# Mutating a Nanobody Against a Toxin-Binding Domain Protein

The target is the antitoxin Xre/MbcA/ParS-like toxin-binding domain-containing protein from Subtercola boreus, and the binder is a nanobody.

Target sequence: MLTLPVSDPAVMGQVGALLRRRRAVKEYAAALSRARDVVSPAAAAAAQARENLIRVVRDEFGLHTSTQVATLMGSRSPGRSLASGLRTAGRLLFIRRLNAYQYPGFQFDGSGRIRPVIAPLIRLAKERGWDVEDAGLWLLSGTRYLHGDRPVDHLDNPEVVLEAAGEAWAQKW

Starting binder sequence: EVQLVESGGGLVQAGESLRLSCAASGSNIGFNFVGWYRQPPGKQREGVAAIFGFFGLVYAESVKGRFAISKANAKNTVYLQMNSLRPEDTAVYYCKVGEGGRDYWGQGTQVTVSS

Computed backbone of the complex, before any changes:
């Protein structure tokens, strides 16, 4: 687990601070090129691909803080414990940013409820060896199991999304 | 059709390093499963390292701490960094990309580690 930003601002070997911001993604790639004896070109390319997907989530659906999740879900005293509890229980998708968690907006319906597909999707990811963040970002990718559609555009149809994920994540080591 | 081409194998002395590459064409590796397998002389093919998604890393016990798998999606390429090589690492190394229930294999690259 990464340390909180307040408690460990000196964890400067992590590129996470640069990854929190849209502008930082471009400067992150440039900084990694200049620091080539620290990070390989393959690691830099993988980090950039992941950041592009996170940017799509933010721009299209929003990324919520823990307190924003509590407000969205109707809490009268919005704090961080509601989102954190749901996350640790396997009930919310999340993106880990430096020293905070952000929660993709697509997983909530118009009433502020978590879509029924989310918890089963997280459980399936864990059963198949997938990181939960990767599972959430996968929803942005067109898949042949939905005729090229993105799973994120079908979240109101849990059976379809879970079947597509089950096919896409079928590999065994 | 997906095609995989391994490179980077060769003859090295024990304790040295090699980096294997697997260039994919015909499909983006994206979130697809990627893995390295090896077949030692006279033995069955065995798993070495794999990635599920972007960061779901798995390693065979015999290579943990010495080998590192990675993928560069922008280059559509999978890598295996092999450090502290031992004679028992001698094998033909194969790259695999899994697309759903379909497996695609490279032709293999020979790695030979001498004493």
């Amino acid at each position: 687990m990464l340390t909180l930003p307040v408690s460990d601002p000196a964890v400067m070997g992590q590129v996470g601070a640069l990854l929190r911001r849209r502008r930082a993604v471009k400067e992150y790639a440039a900084a990694l090129s200049r620091a080539r004896d620290v990070v390989s070109p393959a690691a830099a390319a993988a980090a950039q691909a992941r950041e592009n997907l996170i940017r799509v989530v933010r721009d299209e659906f929003g990324l919520h803080t823990s307190t924003q999740v509590a407000t969205l879900m109707g809490s009268r005293s919005p704090g961080r414990s509601l989102a954190s509890g749901l996350r640790t229980a396997g009930r919310l998708l999340f993106i880990r940013r430096l020293n905070a968690y952000q929660y993709p907006g697509f997983q909530f319906d118009g009433s502020g409820r978590i879509r029924p597909v989310i918890a089963p999707l997280i459980r399936l990811a864990k059963e198949r060896g997938w990181d939960v963040e990767d599972a959430g970002l996968w929803l942005l990718s067109g898949t042949r199991y939905l005729h090229g559609d993105r799973p994120v555009d079908h979240l109101d149809n849990p059976e379809v999304v879970l079947e597509a994920a089950g096919e896409a994540w079928a590999q065994k080591w | 059709e997906v095609q995989l081409v391994e490179s980077g194998g060769g003859l090295v002395q024990a304790g040295e390093s090699l980096r294997l590459s697997c260039a994919a064409s015909g499909s983006n590796i994206g979130f697809n499963f990627v893995g390295w397998y090896r077949q030692p002389p006279g033995k069955q093919r065995e798993g070495v390292a794999a990635i599920f998604g972007f960061f779901g890393l798995v390693y065979a016990e015999s290579v943990k701490g010495r080998f590192a798998i990675s993928k560069a999606n922008a280059k559509n390429t999978v890598y295996l960094q092999m450090n502290s090589l031992r004679p028992e690492d001698t094998a033909v190394y194969y790259c695999k990309v899994g697309e759903g229930g379909r497996d695609y294999w490279g032709q293999g690259t020979q790695v030979t580690v001498s004493s």

Every structure and every outcome here is computed, resting on predicted interfaces and not on measured affinities.

## 1. F31Y, F55M and G100N

Would F31Y, F55M and G100N together leave the binder binding the target any differently from the parent sequence, meaning the best design so far?

Result: Yes, far more weakly, by prediction. The parent sequence stays as the starting design. Numbering runs straight along each chain. In CDR1, the binder's Phe31 packs on the target's Leu53, Trp130, Asp134, Leu137, Trp138 and Ser141. In CDR2, Phe55 packs on Arg50 and its backbone hydrogen-bonds to Asp134. In CDR3, Gly100 makes a backbone hydrogen bond to Gln171. With all three changed, the model finds no reliable placement, so no new contacts can be read. Tyr31 perhaps brings an unwelcome hydroxyl to a largely greasy site, but the three mutations are not separated.

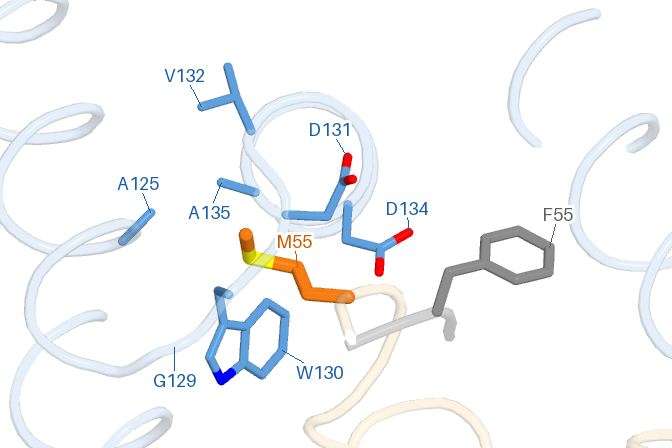
F55M laid onto the earlier design's pose, with the old side chain gray, the new one orange and target residues, including Trp130 and Asp134, blue. Here and below, any dashes link polar atoms that lie close in one sampled model; the text follows the consensus of the predictions, so the two can differ.

## 2. F31V, F54Y and V58T

What happens to predicted affinity for the target when F31V, F54Y and V58T are introduced into the binder?

Result: Predicted affinity falls sharply, and the starting design remains the parent sequence. Phe31 again gives up its place among Leu53, Trp130 and Trp138, this time to a small side chain without a ring. In CDR2, Phe54 packs on the target's Ala49, Leu53 and Asp134, with a backbone hydrogen bond to Asp134, while Val58 packs on Trp173. The variant has no dependable pose. Lost aromatic surface at position 31 may contribute, though any of the three could be responsible.

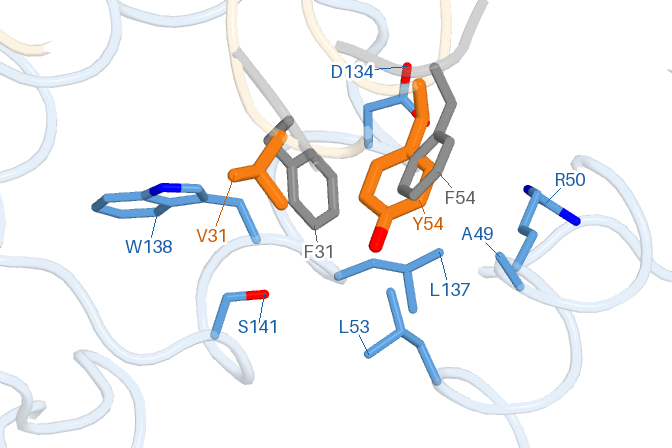
F31V and F54Y laid onto the earlier design's pose, near the target's Leu53, Asp134, Leu137 and Trp138.

## 3. Y59M and G100Y

Are Y59M and G100Y something we'd regret ordering, binding-wise?

Result: Probably; binding is predicted to get much worse, so neither mutation is kept. Tyr59, in CDR2, makes only marginal contact with the target's Trp173. Gly100 matters more on paper, through its backbone hydrogen bond to Gln171. Tyr100 puts a large side chain where glycine has none, and crowding is a reasonable suspicion. The prediction gives no trustworthy pose to confirm it, and Y59M is not tested apart.

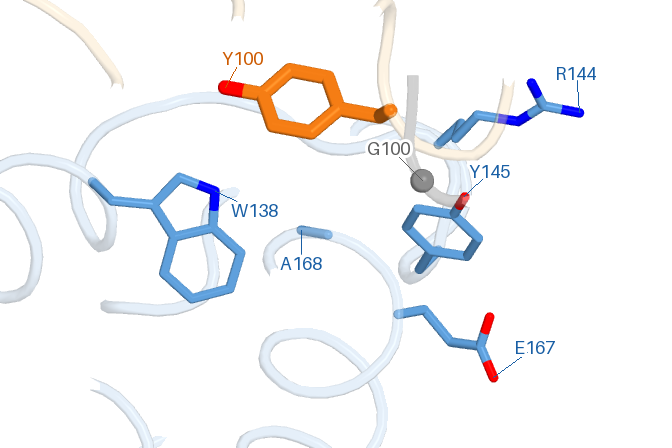
G100Y, with the target's Trp138, Arg144, Tyr145, Glu167 and Ala168.

## 4. F52K, F54M and V58I

True or false: with F52K, F54M and V58I, the binder is no longer predicted to bind the target as well as the parent sequence.

Result: False; it is predicted to bind better, and all three CDR2 mutations carry forward. Phe52 packs on the target's Gly129, Trp130 and Trp173. Lys52 gives up Trp173 but keeps the other two, and its side chain hydrogen-bonds to the backbone of Arg128. Met54 loses Phe54's packing on Ala49, Leu53 and Asp134, yet retains the backbone hydrogen bond to Asp134. Ile58 stays packed on Trp173, as Val58 was. Elsewhere, Phe33 gains Lys172, Phe55 gains packing on Asp134, and Gly100 gains a backbone hydrogen bond to Tyr145. Phe31 loses Asp134, while Ala72 and Tyr79 lose Ala42. The new polar contact from Lys52 may help, but the gain belongs to the set.

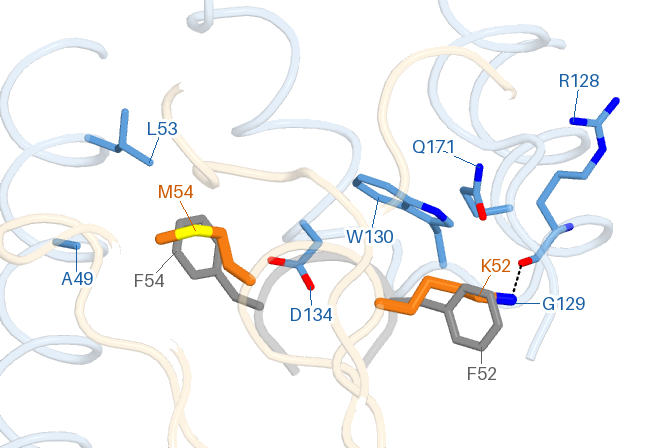
F52K and F54M, with target residues including Arg128, Trp130, Asp134 and Gln171.

## 5. G53N and Y59T

If we make G53N and Y59T, do we lose predicted affinity?

Result: Yes, predicted affinity falls a long way, and the parent sequence from step 4 stands. The contacts offer little warning. Gly53, in CDR2, only grazes the target's Trp130 and Asp134, and Tyr59 has no steady target contact. Even so, the model cannot place the variant convincingly. Asn53 adds a side chain where there was none, so limited room is one possible reason; the pair leaves it unproven.

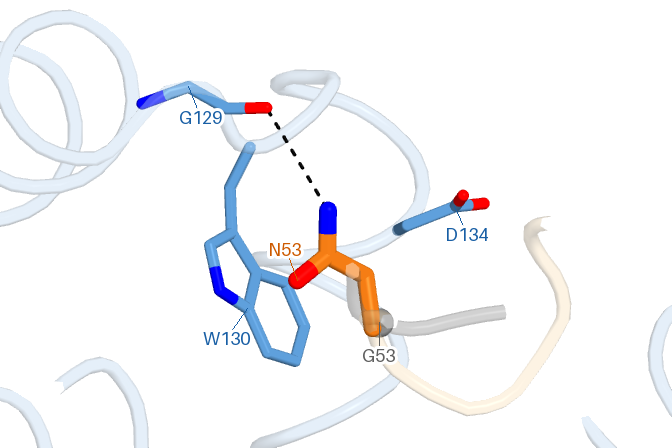
G53N, with the target's Gly129, Trp130 and Asp134.

## 6. F31Y and A50N

Would F31Y and A50N leave the binder binding the target any differently from the parent sequence?

Result: Yes, much more weakly, according to the prediction, so both are dropped. Phe31 now packs on the target's Leu53, Trp130, Leu137, Trp138 and Ser141. Ala50, in CDR2, packs on Trp173. Neither replacement can be assigned contacts, because no credible pose emerges. Asn50 is bulkier and more polar than alanine, which may suit the space beside Trp173 poorly. F31Y fails for a second time, but again in company.

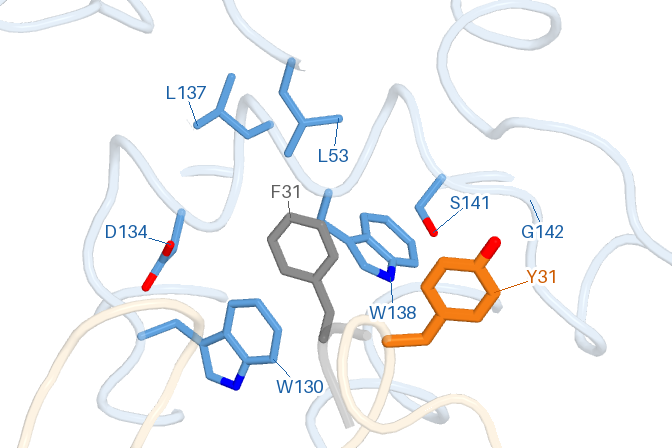
F31Y laid onto the earlier design's pose, with target residues including Leu53, Trp130, Trp138 and Ser141.

## 7. L57T and R102D

What happens to predicted affinity for the target when L57T and R102D are introduced into the binder?

Result: Predicted affinity rises plainly, and both mutations join the parent sequence. Leu57, in CDR2, has no steady target contact, and neither does Thr57. In CDR3, Arg102 sits close to the target's Arg144, placing two positive charges near each other. Asp102 removes that clash of charge and shows a backbone hydrogen bond to Gln171. Phe55 loses a contact with Ala46. Relief of the repulsion is the likelier explanation, though L57T is never tried alone.

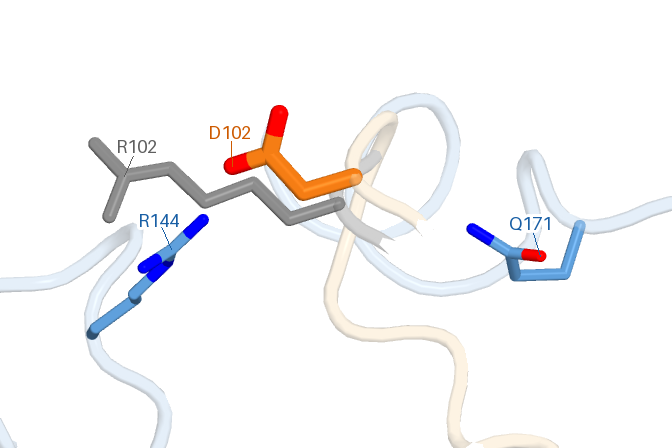
R102D, with the target's Arg144 and Gln171.

## 8. M54L and I58L

Are M54L and I58L something we'd regret ordering, binding-wise?

Result: Probably; binding is predicted to get worse, by a plain margin and not a collapse. Met54 and Ile58 therefore stay. The contacts do not explain this. Leu54 keeps the backbone hydrogen bond to the target's Asp134 and adds packing on it, Leu58 still packs on Trp173, and Phe55 gains Asp131. All of these side chains are greasy and similar in size, so the lesson is modest: a fuller contact list need not mean a better prediction.

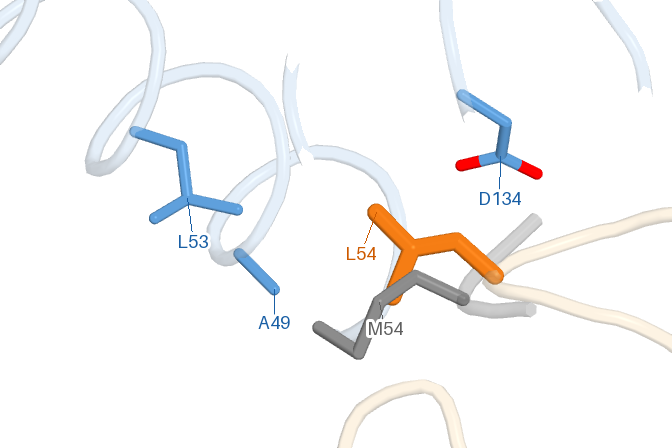
M54L, with the target's Ala49, Leu53 and Asp134.

## 9. F31M and G98T

True or false: with F31M and G98T, the binder is no longer predicted to bind the target as well as the parent sequence.

Result: True, it is predicted to bind far less well, and the parent sequence is unchanged. Met31 is greasy and flexible but lacks the ring that Phe31 lays against the target's Leu53, Trp130, Leu137, Trp138 and Ser141. Gly98, in CDR3, has slight contact with Gln171, and Thr98 adds bulk there. The interface is not confidently modelled afterwards. Loss of the ring is a plausible cause, but G98T may share the blame.

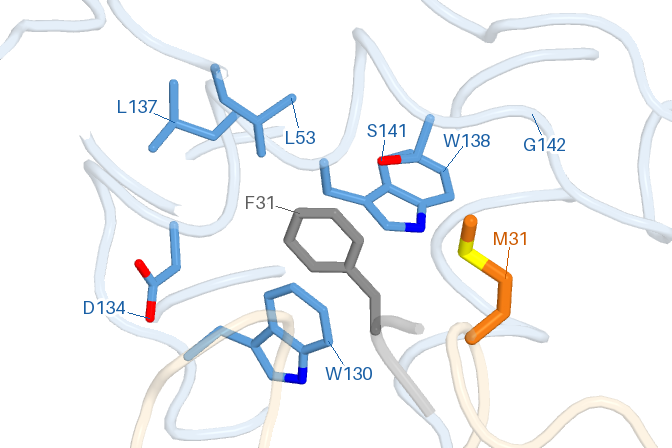
F31M, with target residues including Leu53, Trp130, Leu137 and Trp138.

## 10. A50M and K96T

If we make A50M and K96T, do we lose predicted affinity?

Result: Yes, predicted affinity drops heavily, and neither mutation is retained. Ala50 packs on the target's Trp173; Lys96, in CDR3, lightly meets Gln171 and Lys172. The variant yields no pose worth reading. Met50 is greasy where Asn50 in step 6 was polar, yet both accompany large losses. Their shared feature is being larger than alanine, which hints at a tight fit. K96T also shortens a side chain and removes its charge.

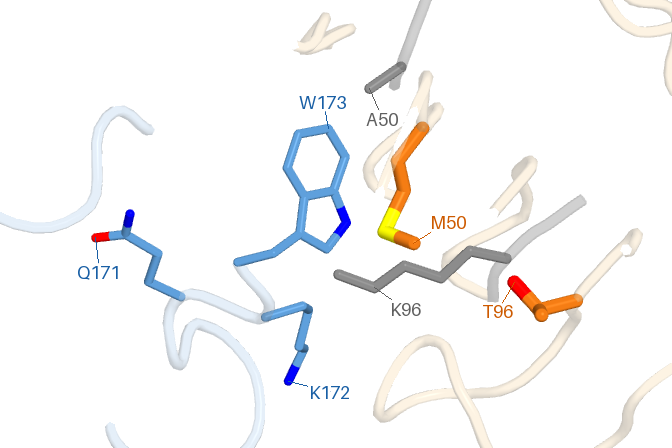
A50M and K96T, with the target's Gln171, Lys172 and Trp173.

## 11. K52R and D102F

Would K52R and D102F leave the binder binding the target any differently from the parent sequence?

Result: No, essentially no differently, by prediction; the parent sequence keeps Lys52 and Asp102. Lys52's side chain hydrogen-bonds to the backbone of the target's Arg128 and Gln171 and packs on Trp130. Here Arg52 shows only packing, on Gly129 and Trp130. Phe102 keeps Asp102's backbone hydrogen bond to Gln171 and adds packing on Arg144, while Gly100 loses its bond to Tyr145. Since Phe102 is uncharged, position 102 may not need a negative charge so much as freedom from a positive one.

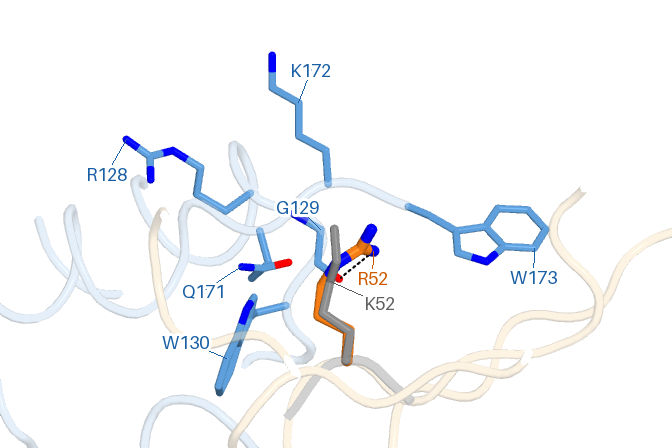
K52R, with target residues including Arg128, Trp130, Gln171 and Trp173.

## 12. K52D and G98N

What happens to predicted affinity for the target when K52D and G98N are introduced into the binder?

Result: Predicted affinity falls steeply, so Lys52 and Gly98 remain. Lys52 offers a long, positive side chain that reaches the backbone of the target's Arg128 and Gln171. Asp52 is short and negative, and that reversal may not suit the site. Gly98 has only a light touch on Gln171, and Asn98 adds bulk to it. With no secure pose, the two effects cannot be told apart.

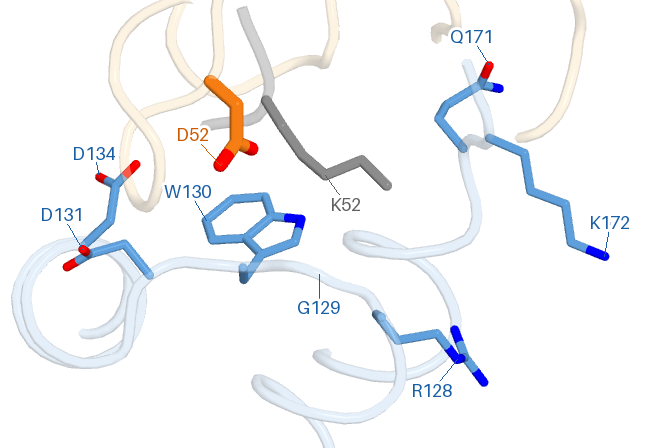
K52D laid onto the earlier design's pose, with target residues including Arg128, Trp130, Asp134 and Gln171.

## 13. F31L, G53S and G100S

Are F31L, G53S and G100S something we'd regret ordering, binding-wise?

Result: Probably; binding is predicted to get much worse, and the parent sequence holds. Leu31 is greasy but ringless against the target's Trp130 and Trp138. Ser53 and Ser100 each replace a glycine: Gly53 brushes Trp130 and Asp134, and Gly100 makes backbone hydrogen bonds to Tyr145 and Gln171. The model loses its grip on the binding mode. Even serine, a small residue, may be too much at one of these glycines, but three simultaneous mutations leave that open.

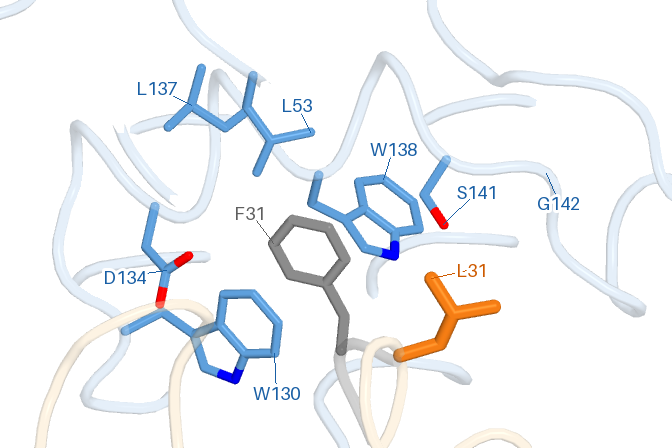
F31L laid onto the earlier design's pose, with target residues including Leu53, Trp130, Leu137 and Trp138.

## 14. F31L and K96T

True or false: with F31L and K96T, the binder is no longer predicted to bind the target as well as the parent sequence.

Result: True, it is predicted to bind far less well; Phe31 and Lys96 stay. Leu31 returns without the glycine mutations of step 13, and the large loss returns too. That is consistent with a need for an aromatic ring beside the target's Trp130 and Trp138. It is not proof, because K96T also removes a positive side chain near Gln171 and Lys172, and no firm pose is available.

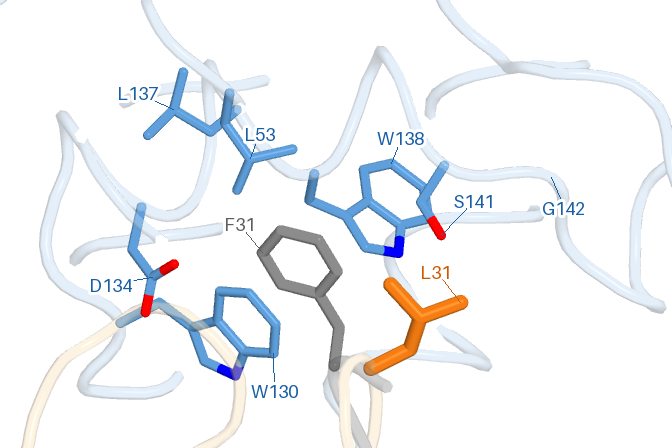
F31L laid onto the earlier design's pose, here from the F31L and K96T pair, with target residues including Trp130, Trp138 and Ser141.

## 15. F33L, G56L and E99W

If we make F33L, G56L and E99W, do we lose predicted affinity?

Result: Yes, predicted affinity falls greatly, and all three are discarded. Phe33, in CDR1, packs on the target's Gln171, Lys172 and Trp173. Gly56, in CDR2, barely reaches Asp134. Glu99, in CDR3, forms a salt bridge with Arg144, packs on it and adds a backbone hydrogen bond. Trp99 cannot supply the negative charge for that salt bridge, a likely cost. Still, the placement is unreliable and the mutations are not isolated.

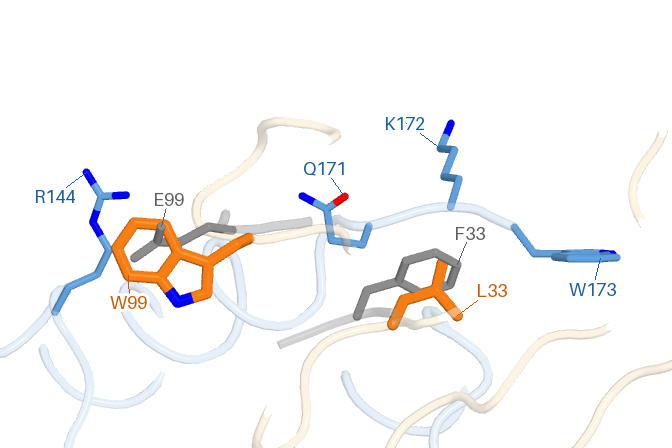
F33L and E99W, with the target's Arg144, Gln171, Lys172 and Trp173.

## 16. M54K and Y59I

Would M54K and Y59I leave the binder binding the target any differently from the parent sequence?

Result: Yes, far more weakly, by prediction, so Met54 and Tyr59 stay. Met54's listed contact is a backbone hydrogen bond to the target's Asp134, and Tyr59 only skims Trp173. A positive Lys54 near a negative aspartate might sound attractive, but the prediction does not bear that out. With no sound pose, the contacts cannot say why, or which mutation matters more.

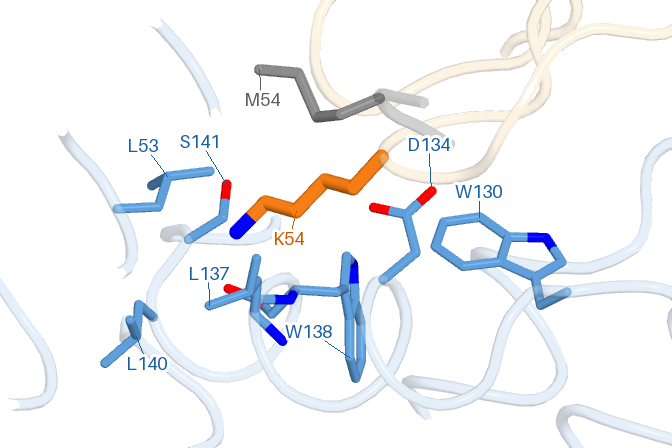
M54K laid onto the earlier design's pose, with target residues including Leu53, Trp130, Asp134 and Trp138.

## 17. K52R and G101R

What happens to predicted affinity for the target when K52R and G101R are introduced into the binder?

Result: Predicted affinity rises plainly, and both mutations enter the parent sequence. Arg52 hydrogen-bonds through its side chain to the backbone of the target's Arg128 and packs on Gly129 and Trp130, though Lys52's bond to Gln171 is gone. In CDR3, Gly101 has slight contact with Tyr145 and Gln171; Arg101 forms a salt bridge with Glu167 and packs on Ala170. Gly100 loses its bond to Tyr145. The new pairing of opposite charges is the likelier source of the gain, since K52R brings no net gain in step 11, where D102F accompanies it.

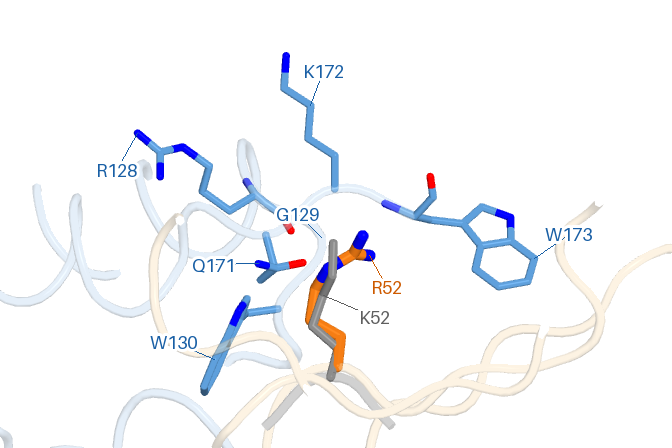
K52R, with target residues including Arg128, Gly129, Trp130 and Gln171.

## 18. F31W and Y59L

Are F31W and Y59L something we'd regret ordering, binding-wise?

Result: Probably; binding is predicted to get worse, plainly but not drastically, and Phe31 and Tyr59 remain. Trp31 keeps all of Phe31's contacts, adds packing on the target's Asp134 and hydrogen-bonds to Ser141. Gly100 regains its backbone hydrogen bond to Tyr145. Neither Tyr59 nor Leu59 has a steady target contact. The contacts therefore do not account for the decline. An aromatic ring at position 31 at least goes with a readable pose here.

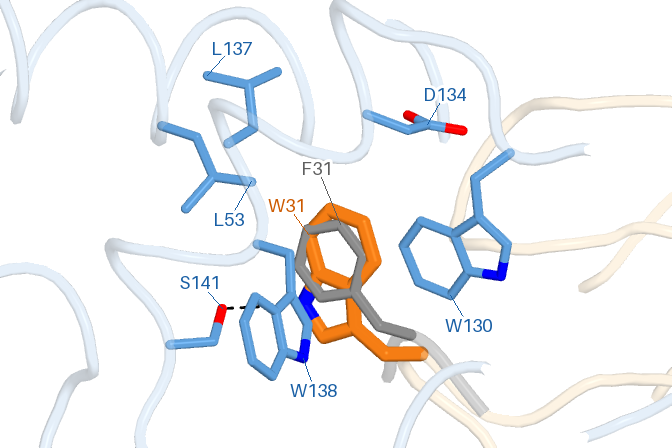
F31W, with the target's Leu53, Trp130, Asp134, Leu137, Trp138 and Ser141.

## The final design

The best design overall is the one from step 17. It carries F52K then K52R, F54M, V58I, L57T, R102D and G101R, and is predicted to bind far better than the starting design.

Final binder sequence: EVQLVESGGGLVQAGESLRLSCAASGSNIGFNFVGWYRQPPGKQREGVAAIRGMFGTIYAESVKGRFAISKANAKNTVYLQMNSLRPEDTAVYYCKVGEGRDDYWGQGTQVTVSS

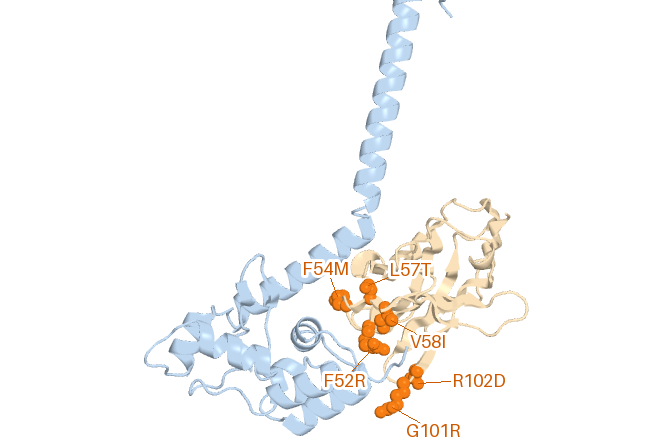
The whole final complex, with the target pale blue, the binder pale orange and the side chains that differ from the start as orange spheres.

## What this target wants from a binder

The predictions favor phenylalanine at position 31, against the target's Leu53, Trp130, Leu137, Trp138 and Ser141. Tyrosine, valine, methionine, leucine and tryptophan all accompany losses, the mildest with tryptophan, though never alone.

Around the target's Trp173, they favor greasy contacts from Phe33, Tyr37, Ala50 and Ile58, with position 50 kept small. At position 52, a long positive side chain looks suitable near Arg128 and Trp130, while aspartate is best avoided. Met54 is worth keeping over leucine or lysine, and Phe55 holds Arg50 and Asp134.

Charge matters in CDR3. Glu99 pairs with the target's Arg144, Arg101 with Glu167, and position 102 should not be positive. Lys96 and Asp103 hydrogen-bond to Gln171, as do the backbones of Gly100 and Asp102.

Finally, treat Gly53, Gly98 and Gly100 with caution: every replacement tried there comes with a large predicted loss, always alongside other mutations. Gly101 shows that a glycine can sometimes be replaced, when the new side chain has an opposite charge to meet.